Designing a minibinder against a Verrucomicrobiota FAD/FMN-containing dehydrogenase

The target was an FAD/FMN-containing dehydrogenase from Verrucomicrobiota, or possibly one domain of it.

Target sequence: MKIILNKRCSALLLAGLFILQPAHADPYAKGSKIKPFQAKDQHEQAFSFDAKTTRFLMVSHDMDTGKKANGVLTTLGKDYLSGKKAVYMANIHGMPGIGRTFALPKMRKYAHRIILADDATLIADFPEQKGKVTILKLADGKVSSVDYWDPATGSPDALLK

The site combined a hydrophobic, partly helical stretch with neighboring charged residues, mostly lysines. The binder was a 73-residue miniprotein. All structures and binding outcomes here came from computation, and none was measured.

Starting binder: QPLSEEELRERFRELISGLAPSNQAYLRRIFELAKAEGFPVAQIVREIRDFIEPAIAYFRERGEPDNFEDYYP

Folding the sequences together gives this model.
Amino acid sequence: MKIILNKRCSALLLAGLFILQPAHADPYAKGSKIKPFQAKDQHEQAFSFDAKTTRFLMVSHDMDTGKKANGVLTTLGKDYLSGKKAVYMANIHGMPGIGRTFALPKMRKYAHRIILADDATLIADFPEQKGKVTILKLADGKVSSVDYWDPATGSPDALLK
Amino acid sequence: QPLSEEELRERFRELISGLAPSNQAYLRRIFELAKAEGFPVAQIVREIRDFIEPAIAYFRERGEPDNFEDYYP
Repeated sequence: MKIILNKRCSALLLAGLFILQPAHADPYAKGSKIKPFQAKDQHEQAFSFDAKTTRFLMVSHDMDTGKKANGVLTTLGKDYLSGKKAVYMANIHGMPGIGRTFALPKMRKYAHRIILADDATLIADFPEQKGKVTILKLADGKVSSVDYWDPATGSPDALLK
Repeated sequence: QPLSEEELRERFRELISGLAPSNQAYLRRIFELAKAEGFPVAQIVREIRDFIEPAIAYFRERGEPDNFEDYYP
């Protein structure tokens, strides 16, 4: 009797507090206007989001999703993203301390450009389905659709039309 | 009493000594890169320690050999 009560109370309270702590606006959805942002790519080159030229904004929120996406994008080739007017961004904010020292050397080996989201406020604006890459289709910086690509299933072509 | 850099380097050597030679070499490169980036040695040793068990678990859960360099995207 006593042991069961302790496990239930602790788990529920922690989950509730974490959900309520981020006083952040709702993630981007159909109709949202993407806020201007700057970042760097894996080569330390500056990136500024360009609402006029970006048709797709693709975001991986976690490490395993990012690994699978990098595999697919490697097979599609260095010009695939630019040919789709797509920008690919990976969340690295959750890498504490020396996490980037582990990750960046490997990320620099890929032929495709990876925009690095090292800002919790930036990454929190993007919706997430676990294990999938978020794809925002844009028209002049306004979201026309939200899709989710499972990189384990292959190319994102059907979602980048 | 904070540990000296030499004591921390000894703890690092002990920490990695049971790992495969390729993973030891990788973690030594990470140590020196992080030090060159200006991280305190105590933080480097702690964060490498905290990396090892999750990395081993990641590869074990997938039935893959643990190659630490492949852990991050």

At the start, the binder's second and third helices lay against target G97, I98, T101 and F102. The far end of helix 3 reached target D64 and K67, and the C-terminal loop ran past target M63, K106 and K109. Each round tested one or more replacements in the binder against the baseline, the best design up to that point.

Round 1. P73Y, at the binder's C-terminus, was predicted to improve binding. The proline had rested against target M63, G66, K67 and M107. The tyrosine gave up K67 but also reached I92, M95 and A103. It hydrogen-bonded to the backbone of target N91, while its own backbone bonded to N70 and Y110. A large ring with a polar tip probably suited this hydrophobic recess and its available backbone, enough to offset the loss of backbone hydrogen bonds from binder D70 and Y72 to target K106. Y73 entered the baseline.

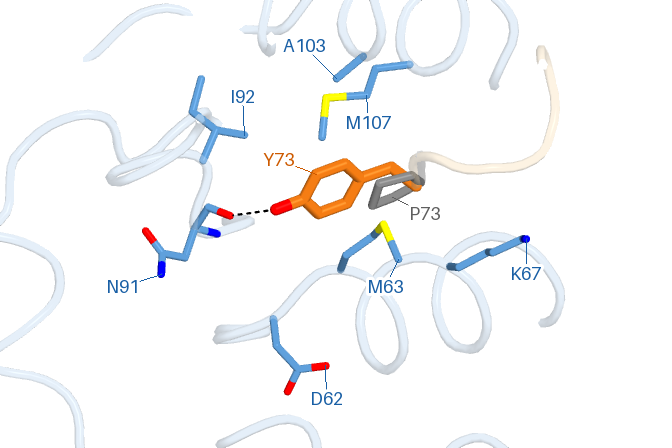
P73Y with target D62, M63, K67, N91, I92, A103 and M107; in the close-ups the old side chain is gray, the new one orange and the target's residues blue. Throughout, dashed lines are the polar contacts of just the one model drawn; the text goes by what most predictions agree on, which may be fewer bonds.

Round 2. F39W, in the loop between helices 2 and 3, and E47D, in helix 3, together gave a better predicted binder. Tryptophan covered target G97 and I98, as phenylalanine had. The shorter aspartate no longer touched G97 but kept its contact with I98 and the hydrogen bond to that residue's backbone. Binder Y72 also regained its backbone bond to target K106. A broader ring may have fitted better over the glycine, though the gain could not be assigned to either replacement. Both were carried forward.

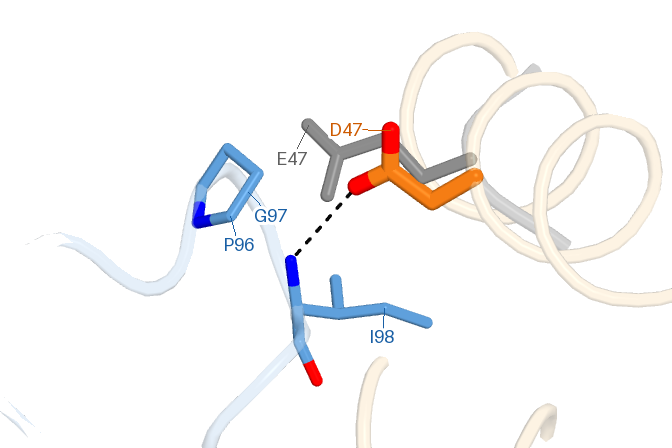
E47D with target P96, G97 and I98.

Round 3. With F51Y in helix 3, predicted affinity fell sharply. The phenylalanine had lain against target F102, and the variant could not be placed reliably on the target. The added hydroxyl may have been hard to accommodate with the helix as it stood, but there were no dependable contacts to confirm this. The baseline kept F51.

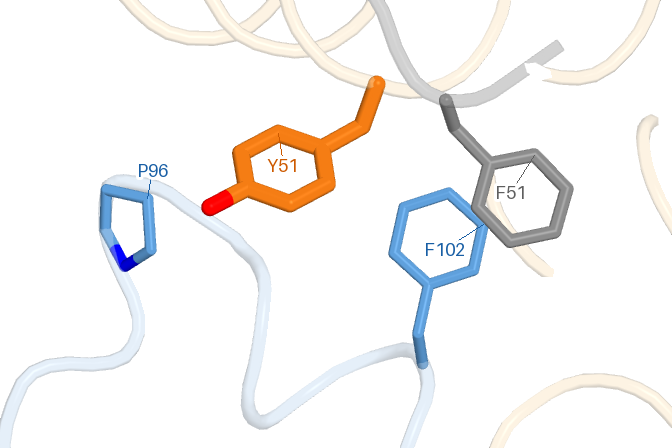
F51Y, laid onto the baseline pose, with target P96 and F102.

Round 4. Combining F51Y with R62E, also in helix 3, produced a much poorer predicted binder. Binder F51 had met target F102, and R62 had formed a salt bridge with target D64. No convincing binding mode emerged. Since F51Y had already been costly alone, the pair said little about the charge reversal, and neither was kept.

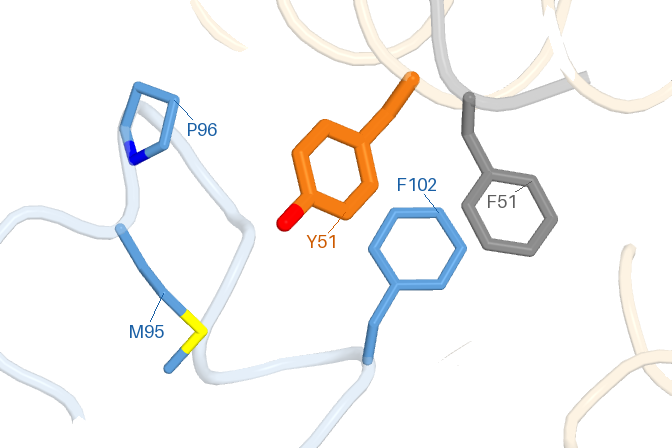
F51Y, laid onto the baseline pose, with target M95, P96 and F102.

Round 5. R62E by itself was predicted to impair binding severely. The binder's position on the target was again uncertain. Glutamate would have exchanged the salt bridge with target D64 for a pairing of like charges, a likely reason for the loss. R62 stayed.

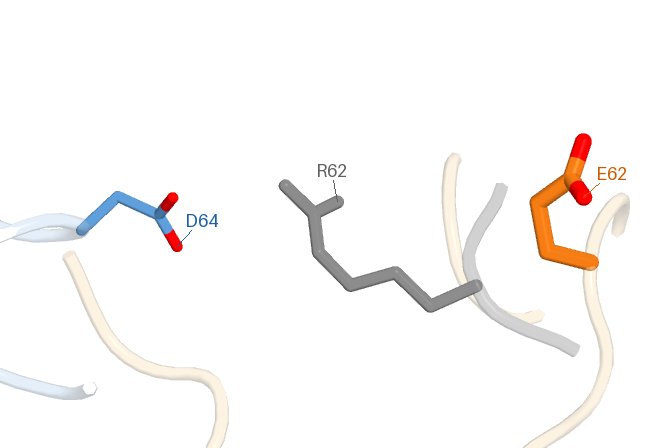
R62E, laid onto the baseline pose, with target D64.

Round 6. When A20P, in a binder loop, accompanied F51Y, predicted affinity fell. Neither residue at position 20 made lasting contact with the target. Y51 lay against target P96, G99 and F102 and hydrogen-bonded to the P96 backbone, while binder I48 gained F102. However, binder E37 stopped packing against target T101, I44 left I98, and Y58 lost its hydrogen bond to D64. The tyrosine could thus be accommodated, apparently at a cost elsewhere along the interface. The baseline was unchanged.

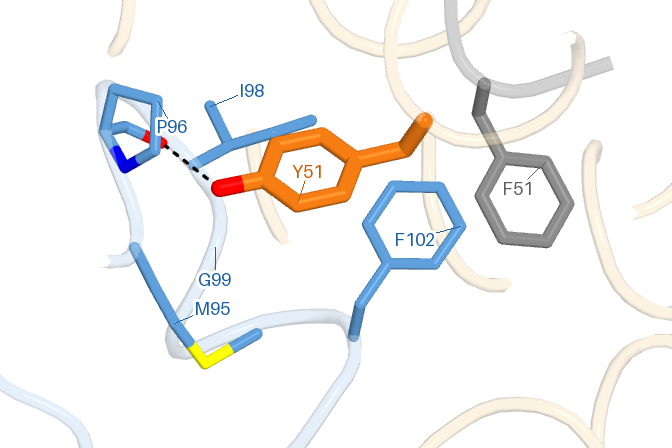
F51Y with target M95, P96, I98, G99 and F102.

Round 7. E69R, in the C-terminal loop, made the design a far poorer predicted binder. The glutamate had formed a salt bridge with target K109, and the arginine variant had no well-defined pose. A positive charge was probably unwelcome beside K109 and nearby K106, so E69 was retained.

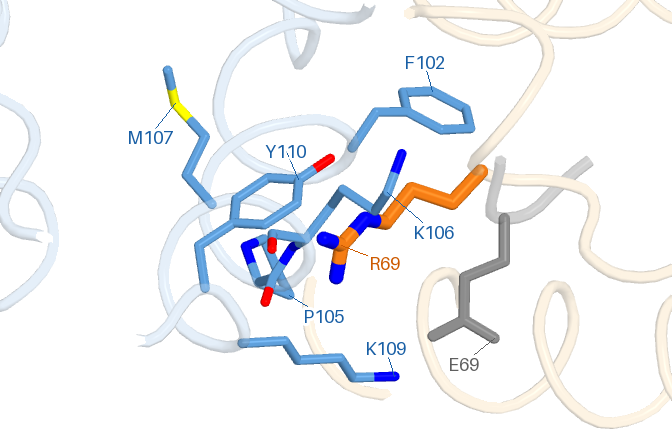
E69R, laid onto the baseline pose, with target F102, P105, K106, M107, K109 and Y110.

Round 8. V41L and F51Y, both in helix 3, were predicted to impair binding greatly. V41 had made no consistent contact with the target, whereas F51 had touched target F102. The variant yielded no trustworthy complex, as with F51Y alone. The leucine offered no rescue, and both were dropped.

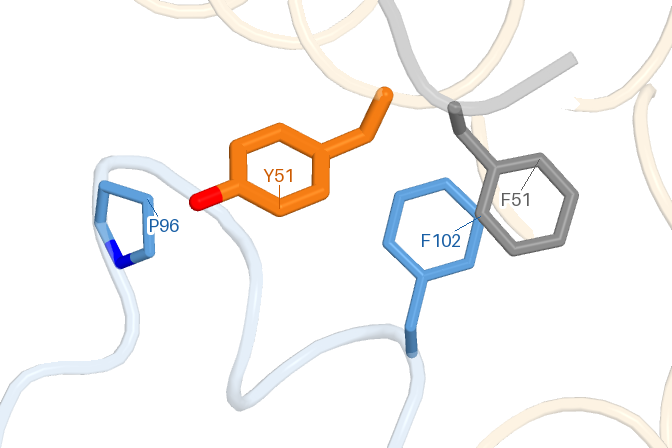
F51Y, laid onto the baseline pose, with target P96 and F102.

Round 9. Predicted affinity fell steeply with D70F and Y71D in the C-terminal loop. D70 had formed a salt bridge with target K106 and a backbone hydrogen bond to K67, and Y71 had rested on target M63. The variant's placement was unresolved. The pair would have put a nonpolar ring among lysines and a charge beside a methionine, and either mismatch could have been responsible. Neither was adopted.

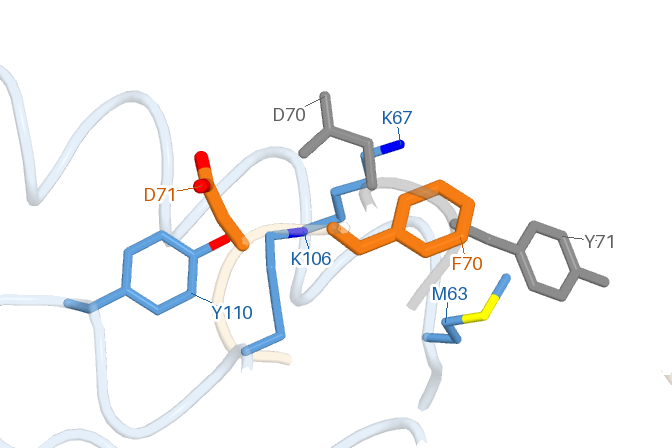
D70F and Y71D, laid onto the baseline pose, with target M63, K67, K106 and Y110.

Round 10. E37H in helix 2, paired with I44V in helix 3, gave a much poorer predicted binder. E37 had touched and hydrogen-bonded to target T101, and I44 had contacted I98. No reliable arrangement was found for the variant. Histidine may have missed the threonine hydroxyl, or the smaller valine may have loosened the packing. The baseline stood.

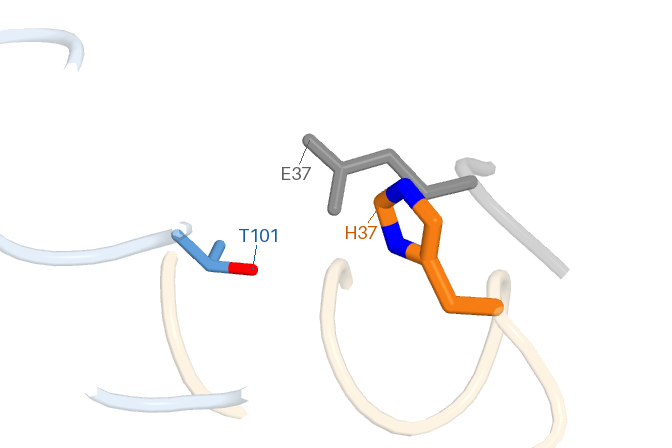
E37H with target T101.

Round 11. Y71W, in the C-terminal loop, was predicted to impair binding markedly. Tryptophan lay on target M63 just as tyrosine had, and the only loss was between binder I44 and target I98. These contacts did not explain so large a drop. Y71 remained.

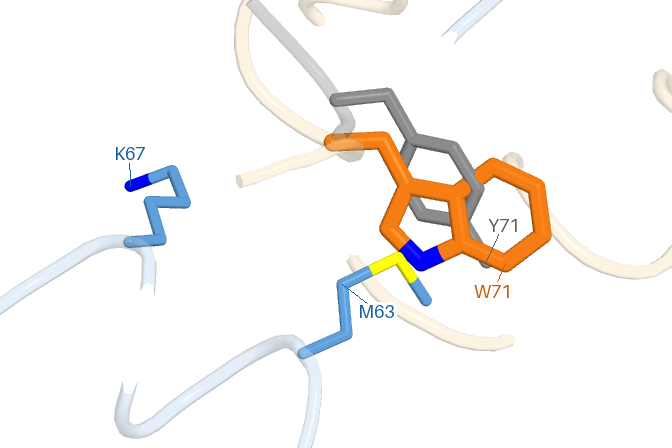
Y71W with target M63 and K67.

Round 12. With F51Y and P54E, about a turn apart in helix 3, predicted affinity rose. Y51 kept the contact with target F102, and position 54 had no stable target contact before or after. Binder Y72 gained target G99, while L27 left F102 and Y58 lost its hydrogen bond to K67. Because F51Y alone had done badly on this same baseline, P54E made the difference to how the tyrosine fared. Proline lacks the backbone NH that a helix needs, so removing it may have let helix 3 seat the ring better. P54E was not tested alone, leaving open whether the tyrosine added anything. Both joined the baseline.

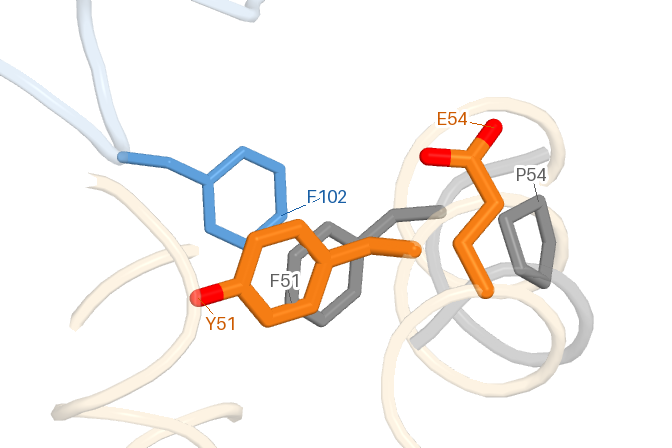
F51Y and P54E with target F102.

Round 13. I44G, in helix 3, resulted in a far poorer predicted binder. The isoleucine had only grazed target I98, yet the glycine variant lacked a credible pose. Glycine removes hydrophobic bulk and destabilizes helices, so the damage may have been to the binder's own fold. I44 was kept.

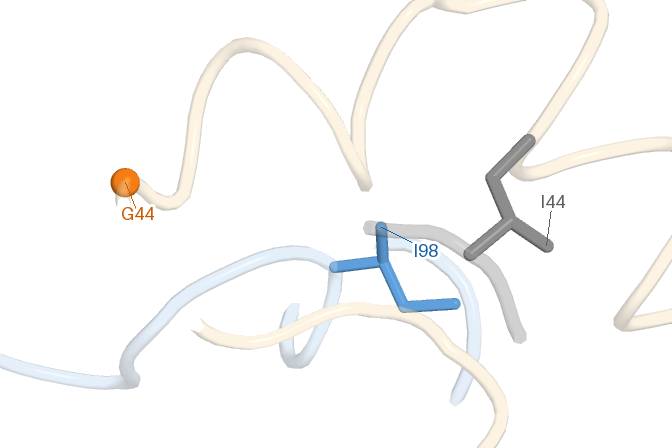
I44G, laid onto the baseline pose, with target I98.

Round 14. E37N in helix 2 and W39S in the following loop were predicted to impair binding heavily. The shorter asparagine lost the hydrogen bond to target T101 and scarcely reached it, and serine gave up the tryptophan's coverage of G97 and I98. The C-terminal loop also shifted: binder Y72 gained target M95, Y73 traded A103 for D62 and G66, and D70 lost a salt bridge with K67. Shrinking both side chains probably left this end of the site poorly held. Neither was retained.

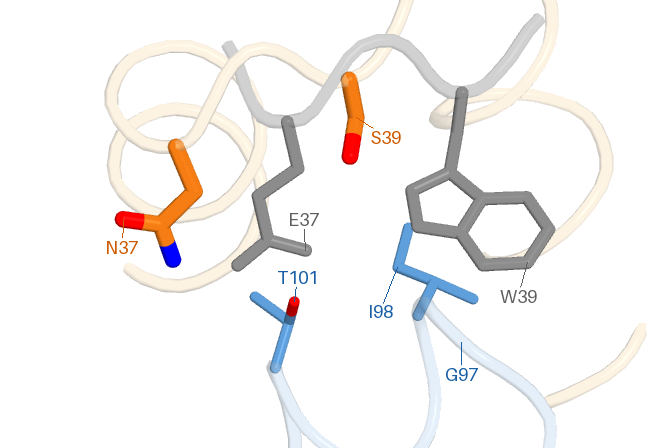
W39S and E37N with target G97, I98 and T101.

Round 15. Y51L in helix 3, together with Y73H at the C-terminus, made predicted affinity fall sharply. Y51 had met target F102, and Y73 had lain among M63, I92, M95, A103 and M107. The variant could not be docked with any certainty. Histidine, shorter and more polar, may have failed to fill that recess or reach the target N91 backbone, but the leucine could also have contributed. Both tyrosines stayed.

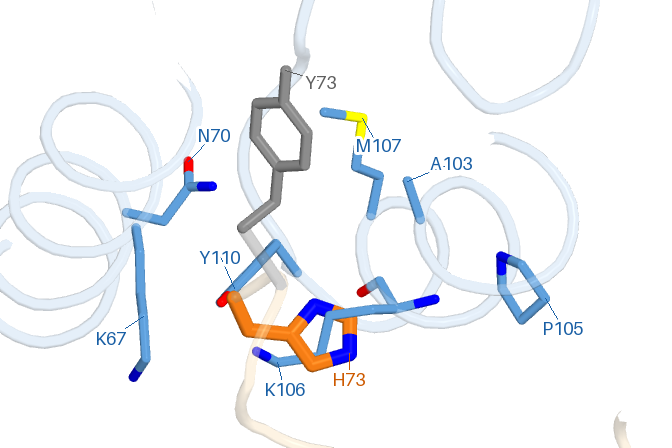
Y73H, laid onto the baseline pose, with target K67, N70, A103, P105, K106, M107 and Y110.

Round 16. The design carrying W39I in the loop and Y51L in helix 3 was a much poorer predicted binder. L51 still touched target F102, but I39 only brushed G97 and T101 and left I98. Binder I30 and I48 picked up I98, and Y58 regained its hydrogen bond to K67. Meanwhile, E37 lost its packing on T101, and hydrogen bonds from D47 to the I98 backbone and from Y73 to N70 disappeared. Branched side chains seemed poor substitutes for the rings, although their separate effects were unknown. The baseline held.

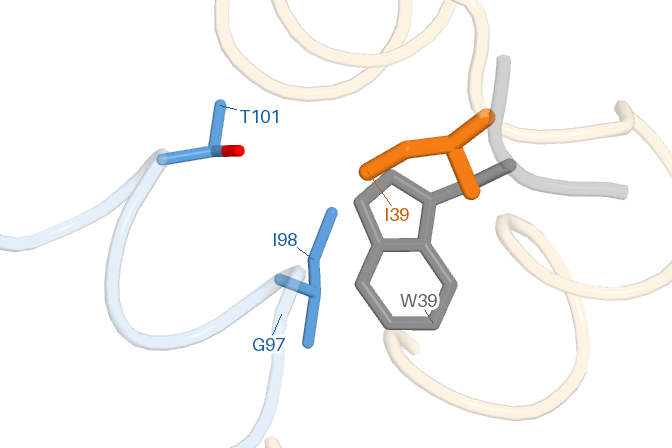
W39I with target G97, I98 and T101.

Round 17. L33I in helix 2, with W39F in the loop, was predicted to impair binding. L33 had skimmed target T101 and P105, whereas I33 settled against T101, and binder E37 lost its packing there. F39 covered target G97 and I98 as tryptophan had. The smaller ring or competition for T101 could have caused the decline, and neither replacement was kept.

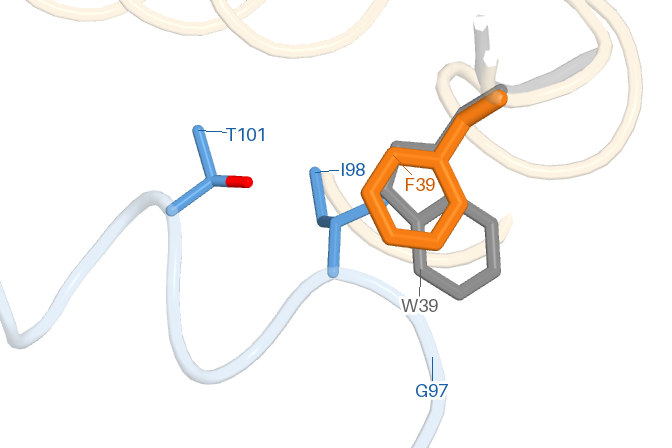
W39F with target G97, I98 and T101.

Round 18. When Y51F and Y73P restored the starting residues at those positions, predicted affinity fell a long way. F51 still met target F102. P73 returned to its old contacts, giving up target I92, M95 and A103 and the hydrogen bonds to N70, N91 and Y110. Binder D70 lost its salt bridges with K67 and K106, and Y72 left G99. Contacts gained by binder L27 with target F102, and by Y58 and Y71 with K67, did not compensate. Round 1 suggested that losing Y73 mattered, though Y51F may have shared the cost. Both were rejected.

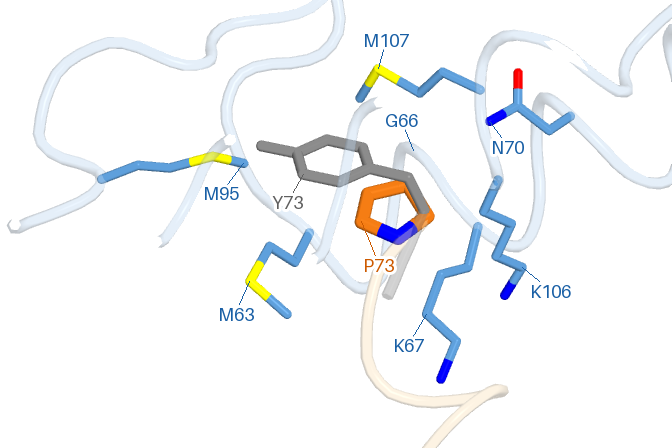
Y73P with target M63, G66, K67, N70, M95, K106 and M107.

Round 19. Y51M, in helix 3, gave a far poorer predicted binder. Methionine still touched target F102, and the only loss was between binder Y72 and target G99. The contacts alone did not account for the size of the drop. A flexible chain may have supported F102 less well than a flat aromatic ring. Y51 was retained.

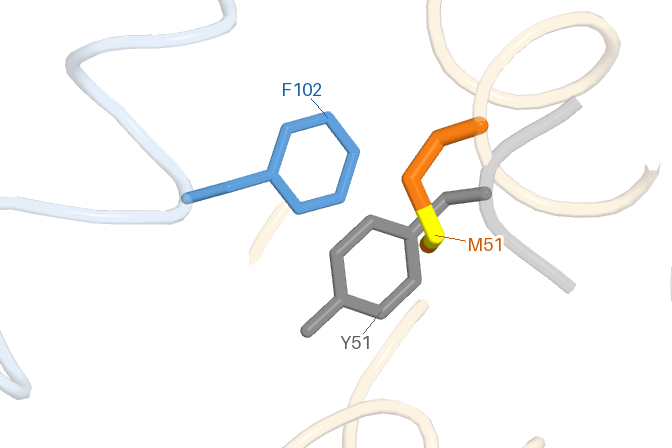
Y51M with target F102.

The best design was the one from round 12, carrying F39W, E47D, F51Y, P54E and P73Y. It was a far better predicted binder than the start, and its interface was modelled with confidence.

Final binder: QPLSEEELRERFRELISGLAPSNQAYLRRIFELAKAEGWPVAQIVRDIRDYIEEAIAYFRERGEPDNFEDYYY

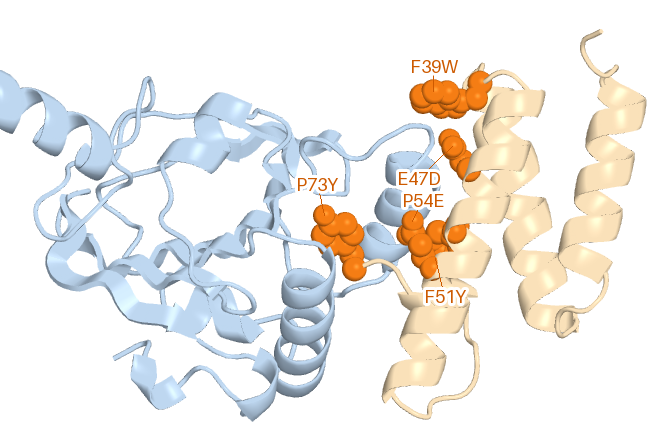
The whole final complex, with the target pale blue, the binder pale orange and the side chains that differ from the start as orange spheres.

For this target, the predictions favored aromatic coverage of the hydrophobic surface. The clearest case was binder Y73, which lay among target M63, I92, M95, A103 and M107 and hydrogen-bonded to the N91 backbone. Target F102 was enclosed by binder Y26, I30, Y51 and Y72. An aromatic ring was preferred at position 51, with tyrosine favored only once P54 had become glutamate. Target G97 and I98 were best served by designs with W39 and D47, with E37 bonding to T101 nearby.

At the edges, the predictions favored complementary charges: binder R62 facing target D64, E69 facing K109, and D70 near K67 and K106. They argued against reversing the charge at 62 or 69, and against glycine at 44, methionine at 51 or tryptophan at 71. Designs with a smaller residue at 39, or histidine or proline at 73, also fared worse than their baselines, though always alongside another replacement.